Researcher: A phenylalanine near the target's N-terminus sits among residues from both chains of an antibody Fv. The target is an ArnR1-like winged helix-turn-helix domain-containing protein from Thermoplasmata.

Target sequence: MNFIIKLLIMEEGFVLSNKFRKVVFNELITSDANARDISKKHHIPLSAVERAIKDLEGAGLIKEDKDRYTLTKEGEKLAEKLKRQMI

Starting Fv: VH: QVQLQESGPGLVKPSQTLSLTCTVSAYPTSSIYFWNWIRQHPGKGLEWIGYIDYSGSTDYNPSLKSRVTISRDTSKNQFSLKLSSVTAADTAVYYCARSVGRRGFQSWGQGTTLTVSS VL: DIQMTQSPSSLSASVGDRVTITCRASQNIDEVLAWYQQKPGKVPKPLIYSADTLQSGVPSRFSGSGSGTDFTLTISSLQPEDVATYFCHQNYDLPQTFGAGTKLELK

Predicted complex (target, then binder):
């Protein structure tokens, strides 16, 4: 198995195995957002969104830019994989 | 903050097995973490030895694969390196390191010097 | 195995100089390249991942660029604390491999 494919599979599992990481990551696929916007839109406690953001940042899948979050290059590659699975 | 610390002998005789242990200050359980061994030869660059991942799966540098075993003991927050049949060429500083996905090595231990001498 | 060729092997520069260090992979590694700084007697410190993404806490005078096989690390205005050996590292394929390093010194 190509090592890059292994890494993508592991990143996918990391995102999908936690409901808050899944919500936050999926939101950031379509737009940049801050924690408050995500909390309000999805009716999720702000603290849970903030923890999911910290997890995703620590994984190198998202990054902060001016109090908003966006996907990293790694996050974009994972997002492309997830989009192909959503036929 | 994750901290790693290597422990093991500083001197090993040729043909013996080197055994090193890395203790991790809160062994985080995440599917994206890899627990690596890396060595730095005197006056030379870095060489990746191998890793163990969250599932216990290992991959080793082909140059060392026949002599290397990496294992873990999650109850002790540890992972270990065994390198058999050592020679003088195995003299190096040995590091344990945590890597995160494609980002490479995010946290490094202090390093431990191994000398192989008769 | 993917060989990482770093150049120069050493260089001397003055405070305030723009410094460029290069790394070439023997085959395509996309952008899966990291840079590390190692000061004498210290462990390597991560600077950059994915060719151009700064690690948290790394000064903005550091930048990276490149894709495919040719990569650069740039220090826009050298500071005394930047004296170190710099390594590139590919994590695209196994075995993971490093460049031989570039030793940066003050004039």
């Amino acid at each position: 198995m190509n090592f890059i494919i292994k890494l993508l599979i592991m990143e996918e599992g990391f995102v999908l195995s936690n409901k808050f990481r899944k919500v936050v990551f999926n939101e950031l696929i379509t737009s940049d957002a801050n924690a408050r916007d995500i909390s309000k839109k999805h009716h999720i406690p702000l603290s849970a969104v903030e923890r999911a953001i910290k997890d995703l940042e620590g994984a190198g899948l998202i990054k902060e830019d001016k109090d908003r979050y966006t996907l990293t290059k790694e996050g974009e590659k994972l997002a492309e994989k997830l989009k192909r699975q959503m036929i | 903050q994750v901290q790693l610390q290597e422990s093991g002998p500083g001197l090993v005789k040729p043909s013996q097995t080197l055994s090193l242990t890395c203790t991790v200050s809160a062994y985080p359980t995440s599917s994206i973490y890899f627990w690596n061994w890396i060595r730095q030869h005197p006056g030379k660059g870095l060489e990746w030895i191998g890793y163990i991942d969250y599932s216990g799966s290992t991959d080793y540098n082909p140059s060392l694969k026949s002599r290397v075993t990496i294992s873990r003991d999650t109850s002790k927050n540890q992972f270990s390196l065994k390198l058999s049949s050592v020679t003088a060429a195995d003299t190096a500083v040995y590091y344990c390191a945590r890597s995160v996905g494609r980002r490479g090595f995010q946290s490094w231990g202090q390093g431990t010097t191994l000398t192989v001498s008769s | 195995d993917i060989q990482m060729t770093q150049s120069p092997s050493s260089l001397s520069a003055s405070v305030g100089d723009r410094v460029t260090i290069t790394c070439r992979a023997s085959q395509n590694i996309d952008e899966v390249l990291a840079w590390y700084q190692q000061k004498p007697g210290k462990v390597p410190k991560p600077l950059i991942y994915s060719a151009d993404t700064l690690q948290s806490g790394v000064p903005s005078r550091f930048s990276g660029s490149g894709s495919g096989t040719d990569f650069t690390l740039t220090i826009s205005s050298l500071q005394p604390e930047d004296v170190a050996t710099y390594f590139c590292h590919q994590n695209y394929d196994l075995p993971q491999t490093f460049g031989a390093g570039t030793k940066l010194e003050l004039k």

Modeller: That is Phe3, on a helical stretch with Ile4, Leu7, Met10 and Phe14. Elsewhere the site carries Lys73, Glu74 and Lys77. Numbering is sequential along each chain, and residues without a VH or VL label are the target's. All structures and binding effects here are computed, not measured.

Researcher: Is the starting design expected to keep, gain or lose binding with VL Asp30Asn and VL Ser50Glu?

Modeller: It is likely to keep it. VL Asn30 in CDR-L1 gives up a salt bridge to Lys77, and VL Glu50 in CDR-L2 only grazes Lys73 and Glu74, where serine hydrogen-bonded to Glu74. A new backbone hydrogen bond from VH Arg102 to Glu74 may compensate. The starting design remains the current lead.

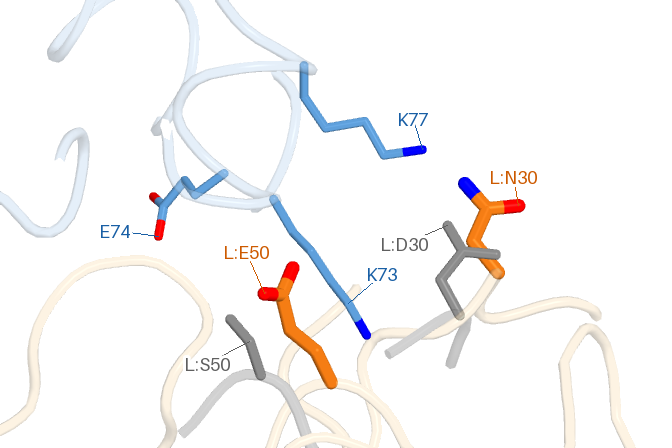
VL Ser50Glu and VL Asp30Asn near Lys73, Glu74 and Lys77, with old side chains gray, new ones orange and target residues blue. The close-ups each come from a single predicted structure, whose polar contacts are dashed; the text goes by what most predictions agree on, which may be fewer bonds.

Researcher: If I introduce VH Ile32Asp, does binding go down?

Modeller: Yes, predicted binding drops sharply. This CDR-H1 isoleucine rests against Glu11, Phe14 and Ala59, whereas the aspartate variant cannot be placed reliably. A carboxylate probably fits poorly on a largely nonpolar patch beside another acid. The edit is dropped.

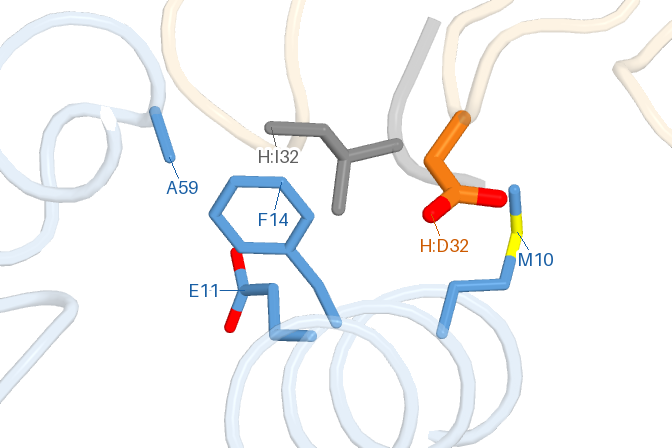
VH Ile32Asp laid onto the earlier pose, beside Met10, Glu11, Phe14 and Ala59.

Researcher: Is VL Tyr92Trp tolerated without loss of affinity?

Modeller: Yes, with predicted affinity about unchanged. Both CDR-L3 rings lie against Ile4. The tryptophan variant also shows backbone hydrogen bonding to Phe3 and Ile4, without evident benefit, so tyrosine stays.

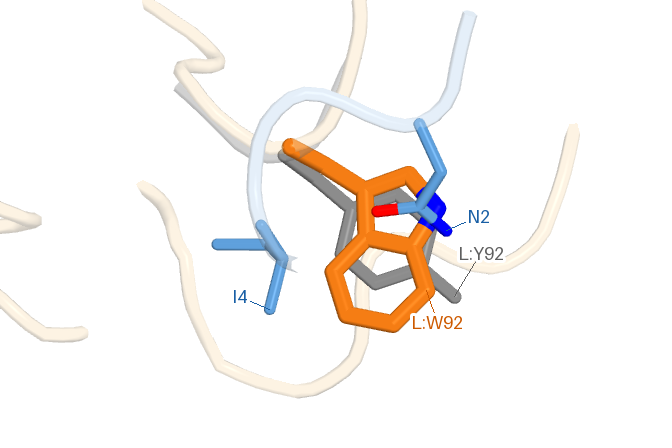
VL Tyr92Trp beside Asn2 and Ile4.

Researcher: What is expected from VH Arg102Glu together with VL Asn91Leu?

Modeller: A likely gain in binding. The CDR-H3 arginine touched Ile4, Leu7 and Glu74 and paired with Glu11, but sat close to the positive Lys77. Glutamate gives up Glu11, forms a salt bridge with Lys77 and makes a backbone hydrogen bond to Glu74, despite their like charges. VL Leu91 in CDR-L3 only brushes Phe3 and Ile4, where asparagine packed against Phe3. VH Arg103 also gains a hydrogen bond to the Gly60 backbone.

The charge reversal is a plausible cause, though neither edit is isolated. Both enter the current lead.

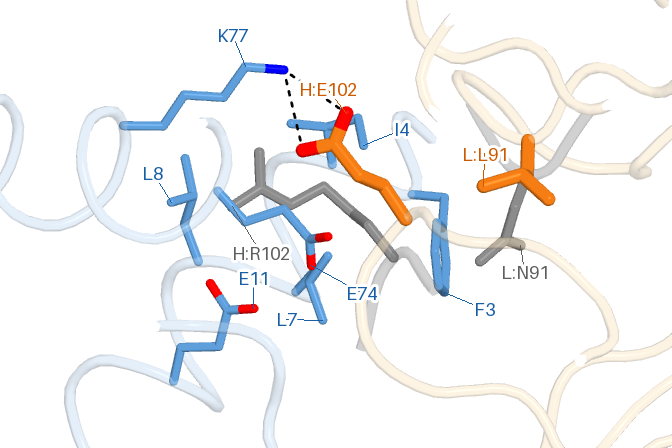
VH Arg102Glu and VL Asn91Leu among Phe3, Ile4, Leu7, Glu11, Glu74 and Lys77.

Researcher: If I add VL Thr53Asp, does binding go down?

Modeller: No, predicted binding goes up. The CDR-L2 threonine had no lasting contact, while aspartate forms salt bridges with both Lys63, on a strand, and Lys73, on a helix. VH Glu102 also settles against Ile4 and Lys77, and VL Glu31 against Lys73. These gains apparently outweigh VH Arg103 losing its Gly60 hydrogen bond and a salt bridge to Glu74. The edit joins the current lead.

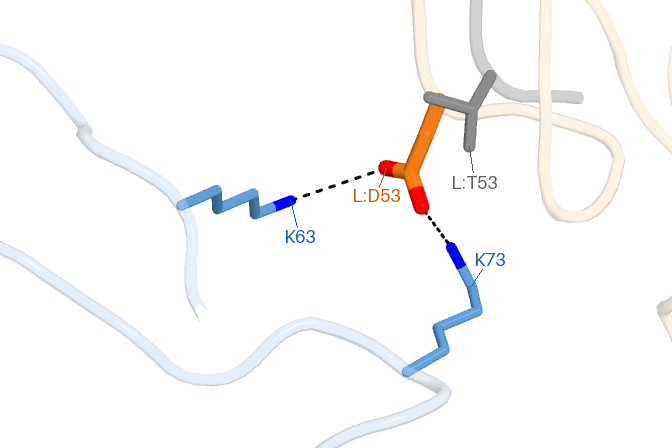
VL Thr53Asp with Lys63 and Lys73.

Researcher: Are VH Phe34Arg and VL Leu94Pro tolerated?

Modeller: No, predicted affinity falls. VH Phe34 in CDR-H1 spans Phe3, Leu7 and Met10, but arginine reaches only Phe3. VL Pro94 in CDR-L3 still touches Phe3 as leucine did, although VL Tyr92 loses a backbone hydrogen bond to that residue. Poorer coverage of the nonpolar helix face may be the cost, but proline could contribute. Neither is kept.

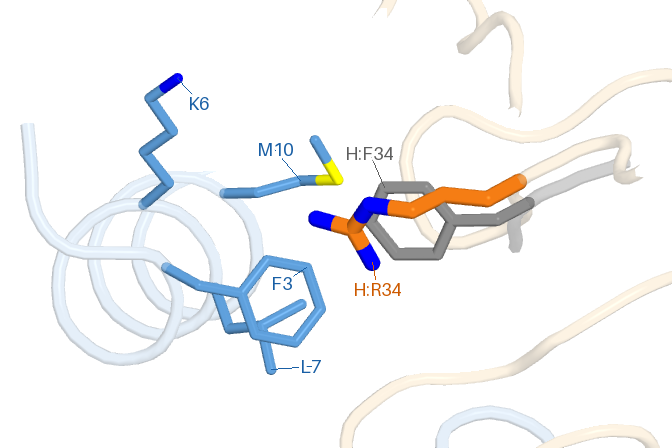
VH Phe34Arg beside Phe3, Lys6, Leu7 and Met10.

Researcher: Should VH Phe34Ser with VH Val100Leu keep, gain or lose binding?

Modeller: That design is likely to lose binding. Serine is small and polar, and holds none of the ring's contacts with Phe3, Leu7 and Met10. VH Leu100 in CDR-H3 adds Gly58 to valine's contact with Ala59. Both designs lacking VH Phe34 fare worse, suggesting the ring matters, though each has a second edit. The current lead stands.

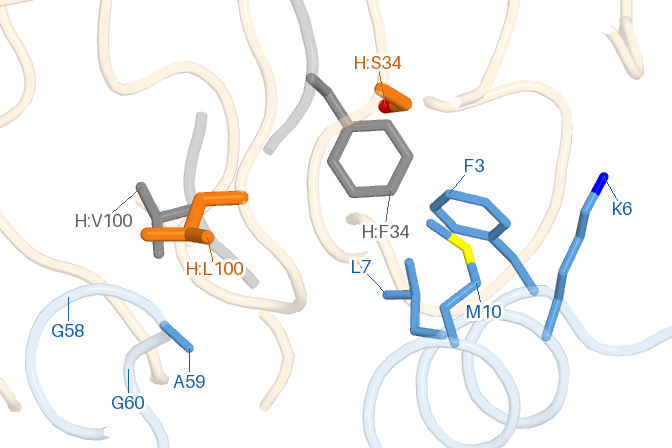
VH Phe34Ser and VH Val100Leu near Phe3, Leu7, Met10, Gly58 and Ala59.

Researcher: If I introduce VH Tyr54Glu, VL Tyr49Asn and VL Asp52Thr, does binding drop?

Modeller: No, it holds steady in the prediction. VH Glu54 in CDR-H2 loses tyrosine's contact with Met10, and framework VL Asn49 loses a glancing one with Lys63. VL Thr52 in CDR-L2 hydrogen-bonds to Lys73 in place of a salt bridge. The salt bridges from VH Asp59 to Lys6 and VL Asp53 to Lys63 also go, while VH Phe34 and VH Tyr51 gain packing against Lys6. The contacts do not readily explain why so many losses cost so little. None of these edits is retained.

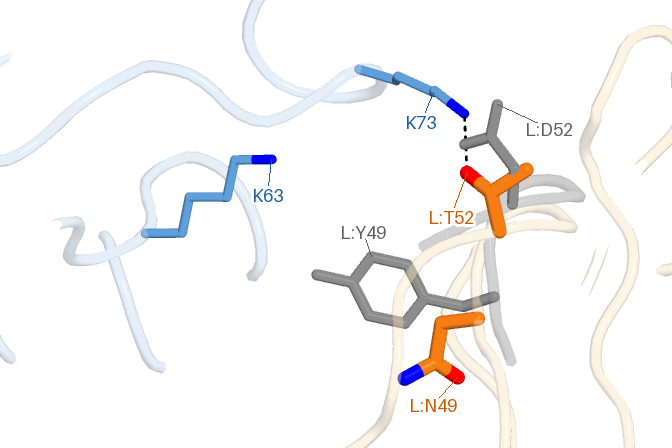
VL Asp52Thr and VL Tyr49Asn near Lys63 and Lys73.

Researcher: Can the current lead tolerate VH Ile32Arg, VL Ser50Trp and VL Asp53Pro?

Modeller: No, the predicted loss of affinity is large. VH Arg32 keeps Phe14 but loses Met10 and Glu11, and VL Pro53 forfeits both lysine salt bridges. VL Trp50 spreads over Lys73, Glu74 and Lys77, where serine just skimmed Lys73. Meanwhile VH Glu102 loses its bonds to Glu74 and Lys77, perhaps crowded by tryptophan. Both the nonpolar and charged patches suffer, so no single edit takes the blame. All are dropped.

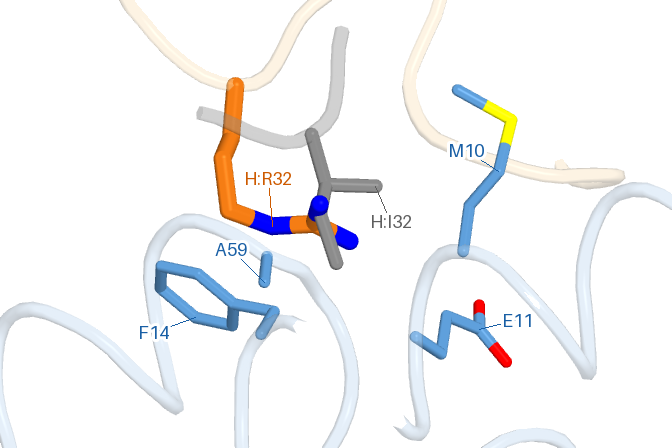
VH Ile32Arg beside Met10, Glu11, Phe14 and Ala59.

Researcher: What is expected of VL Gln96Met alone?

Modeller: Binding is likely to stay about the same. Methionine in CDR-L3 packs against Phe3, which glutamine hardly reached. A nonpolar side chain suits that ring, but the extra contact brings no clear advantage, and the current lead is unchanged.

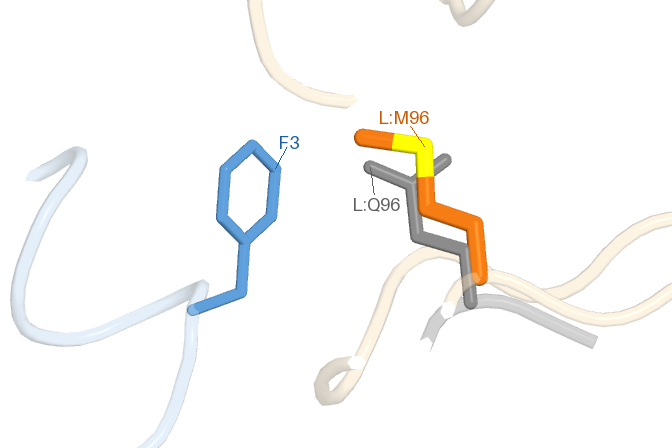
VL Gln96Met beside Phe3.

Researcher: If I combine VH Ser31Asn, VH Val100Glu and VL Tyr49Leu, does binding go down?

Modeller: Yes, steeply, according to the prediction. VH Ser31 in CDR-H1 and VL Tyr49 had only marginal contacts, with Phe14 and Lys63 respectively, whereas VH Val100 rested on Ala59. No dependable pose emerges for the variant. A charge pressed against Ala59 is a reasonable suspect, but remains an inference. The set is discarded.

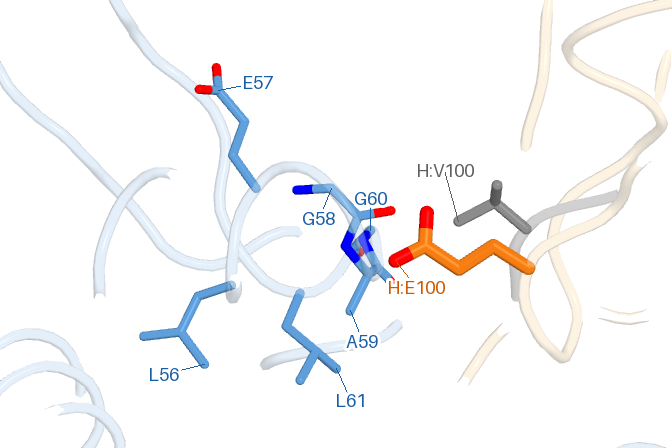
VH Val100Glu laid onto the earlier pose, near Glu57, Gly58, Ala59 and Gly60.

Researcher: Are VH Ser31Gly, VL Leu91Phe and VL Gln96Met tolerated together?

Modeller: No, modelled affinity declines. VH Gly31 still only brushes Phe14, and VL Phe91 gets no firmer hold on Phe3 or Ile4 than leucine had. VL Met96 again meets Phe3. Elsewhere, VL Ser50 gains a backbone hydrogen bond to Lys73 as VL Glu31 loses its packing there. Methionine was neutral alone, which points toward the other edits or the combination, but the contacts give no clear cause. The current lead stays.

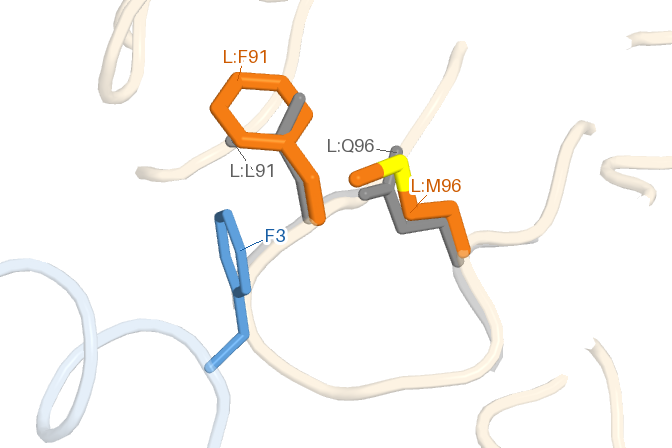
VL Leu91Phe and VL Gln96Met around Phe3.

Researcher: Would VH Ser30Ile, VH Arg103Thr and VL Ser50His keep, gain or lose binding?

Modeller: They are likely to lose it. VH Ile30 in CDR-H1 firms up a faint contact with Phe14, and VL His50 packs against and hydrogen-bonds to Glu74. However, VH Thr103 in CDR-H3 scarcely reaches Gly60, where arginine packed. VL Asp53 also loses its salt bridge to Lys73, VH Glu102 its packing on Lys77, and VL Tyr92 its backbone bond to Phe3. As with tryptophan, a ring at VL position 50 may disturb its neighbours. None carries forward.

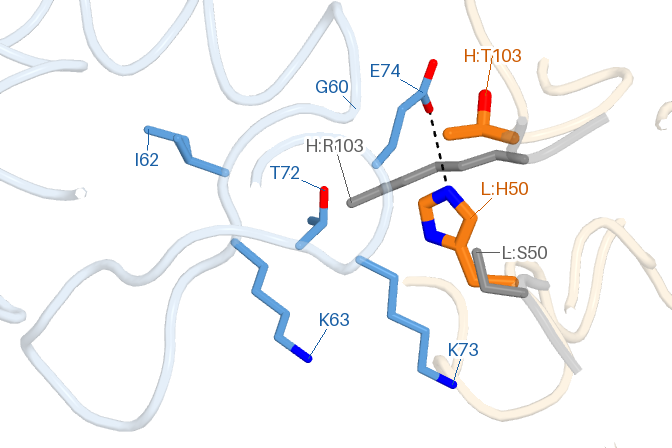
VH Arg103Thr and VL Ser50His near Gly60, Lys63, Lys73 and Glu74.

Researcher: If I introduce VH Tyr54Gly, VH Arg103Gln and VL Gln96Met, does binding drop?

Modeller: No, it is predicted to rise. VH Gly54 gives up Met10, and VH Gln103 only lightly touches Gly60, Thr72 and Glu74. VL Met96 packs against Phe3, and VH Phe34 gains contact with Lys6. Removing a positive charge near the target's lysines might help, although the design with VH Thr103 also removed it and fared worse. Methionine alone made little difference, so the source of the gain is unresolved. All three enter the current lead.

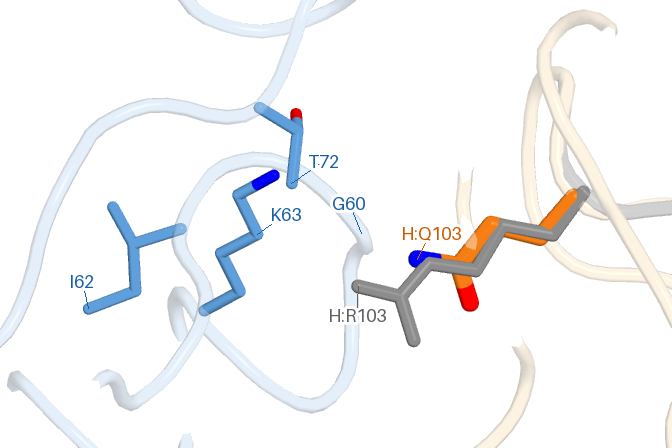
VH Arg103Gln near Gly60, Ile62, Lys63 and Thr72.

Researcher: Is VH Ile32Lys tolerated without loss of affinity?

Modeller: No, computed affinity is lower. Lysine keeps Phe14 and Ala59 but loses Met10 and Glu11, forming no salt bridge with that glutamate. VH Tyr51 gains a hydrogen bond to Lys6, apparently too little to compensate. Designs with either charge at VH position 32 fare worse, suggesting that it needs nonpolar packing. Isoleucine stays.

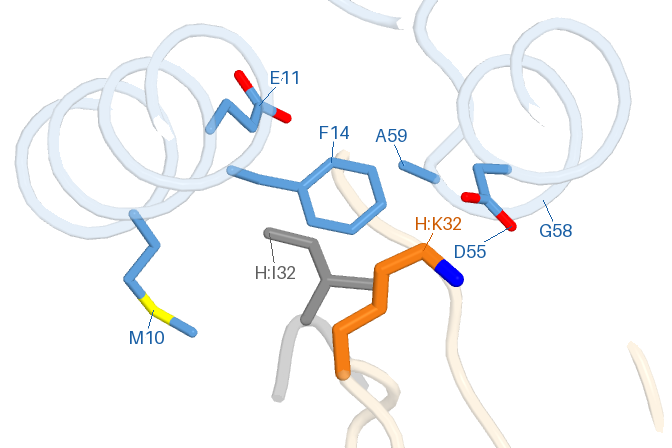
VH Ile32Lys among Met10, Glu11, Phe14 and Ala59.

Researcher: Which design is best overall?

Modeller: The current lead, with VH Tyr54Gly, VH Arg102Glu, VH Arg103Gln, VL Thr53Asp, VL Asn91Leu and VL Gln96Met. It is predicted to bind far better than the starting design, with a confidently modelled interface.

Final Fv: VH: QVQLQESGPGLVKPSQTLSLTCTVSAYPTSSIYFWNWIRQHPGKGLEWIGYIDGSGSTDYNPSLKSRVTISRDTSKNQFSLKLSSVTAADTAVYYCARSVGEQGFQSWGQGTTLTVSS VL: DIQMTQSPSSLSASVGDRVTITCRASQNIDEVLAWYQQKPGKVPKPLIYSADDLQSGVPSRFSGSGSGTDFTLTISSLQPEDVATYFCHQLYDLPMTFGAGTKLELK

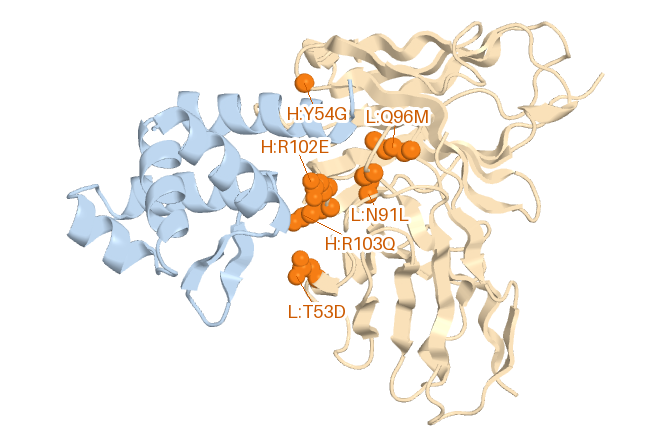
The final complex, with the target pale blue, the binder pale orange and side chains that differ from the start as orange spheres.

Researcher: What does this target want from a binder?

Modeller: The predictions favor nonpolar coverage of its N-terminal helical face: a branched side chain like VH Ile32 against Met10, Phe14 and Ala59, and an aromatic one like VH Phe34 across Phe3, Leu7 and Met10. VH Val100 covers Ala59, while either tyrosine or tryptophan at VL position 92 suits Ile4.

They also favor acids facing its lysines. VL Asp53 between Lys63 and Lys73 has the clearest support, followed by VH Glu102 at Lys77. VL Glu31 and VL Asp52 add to that network, and VH Asp53 and VH Asp59 pair with Lys6.

They argue against charge at VH position 32 and, less certainly because edits came together, against losing VH Phe34, an acid at VH position 100 or a ring at VL position 50. Extra contacts at the rim seem a poor trade when they disturb the nonpolar packing or the lysine salt bridges.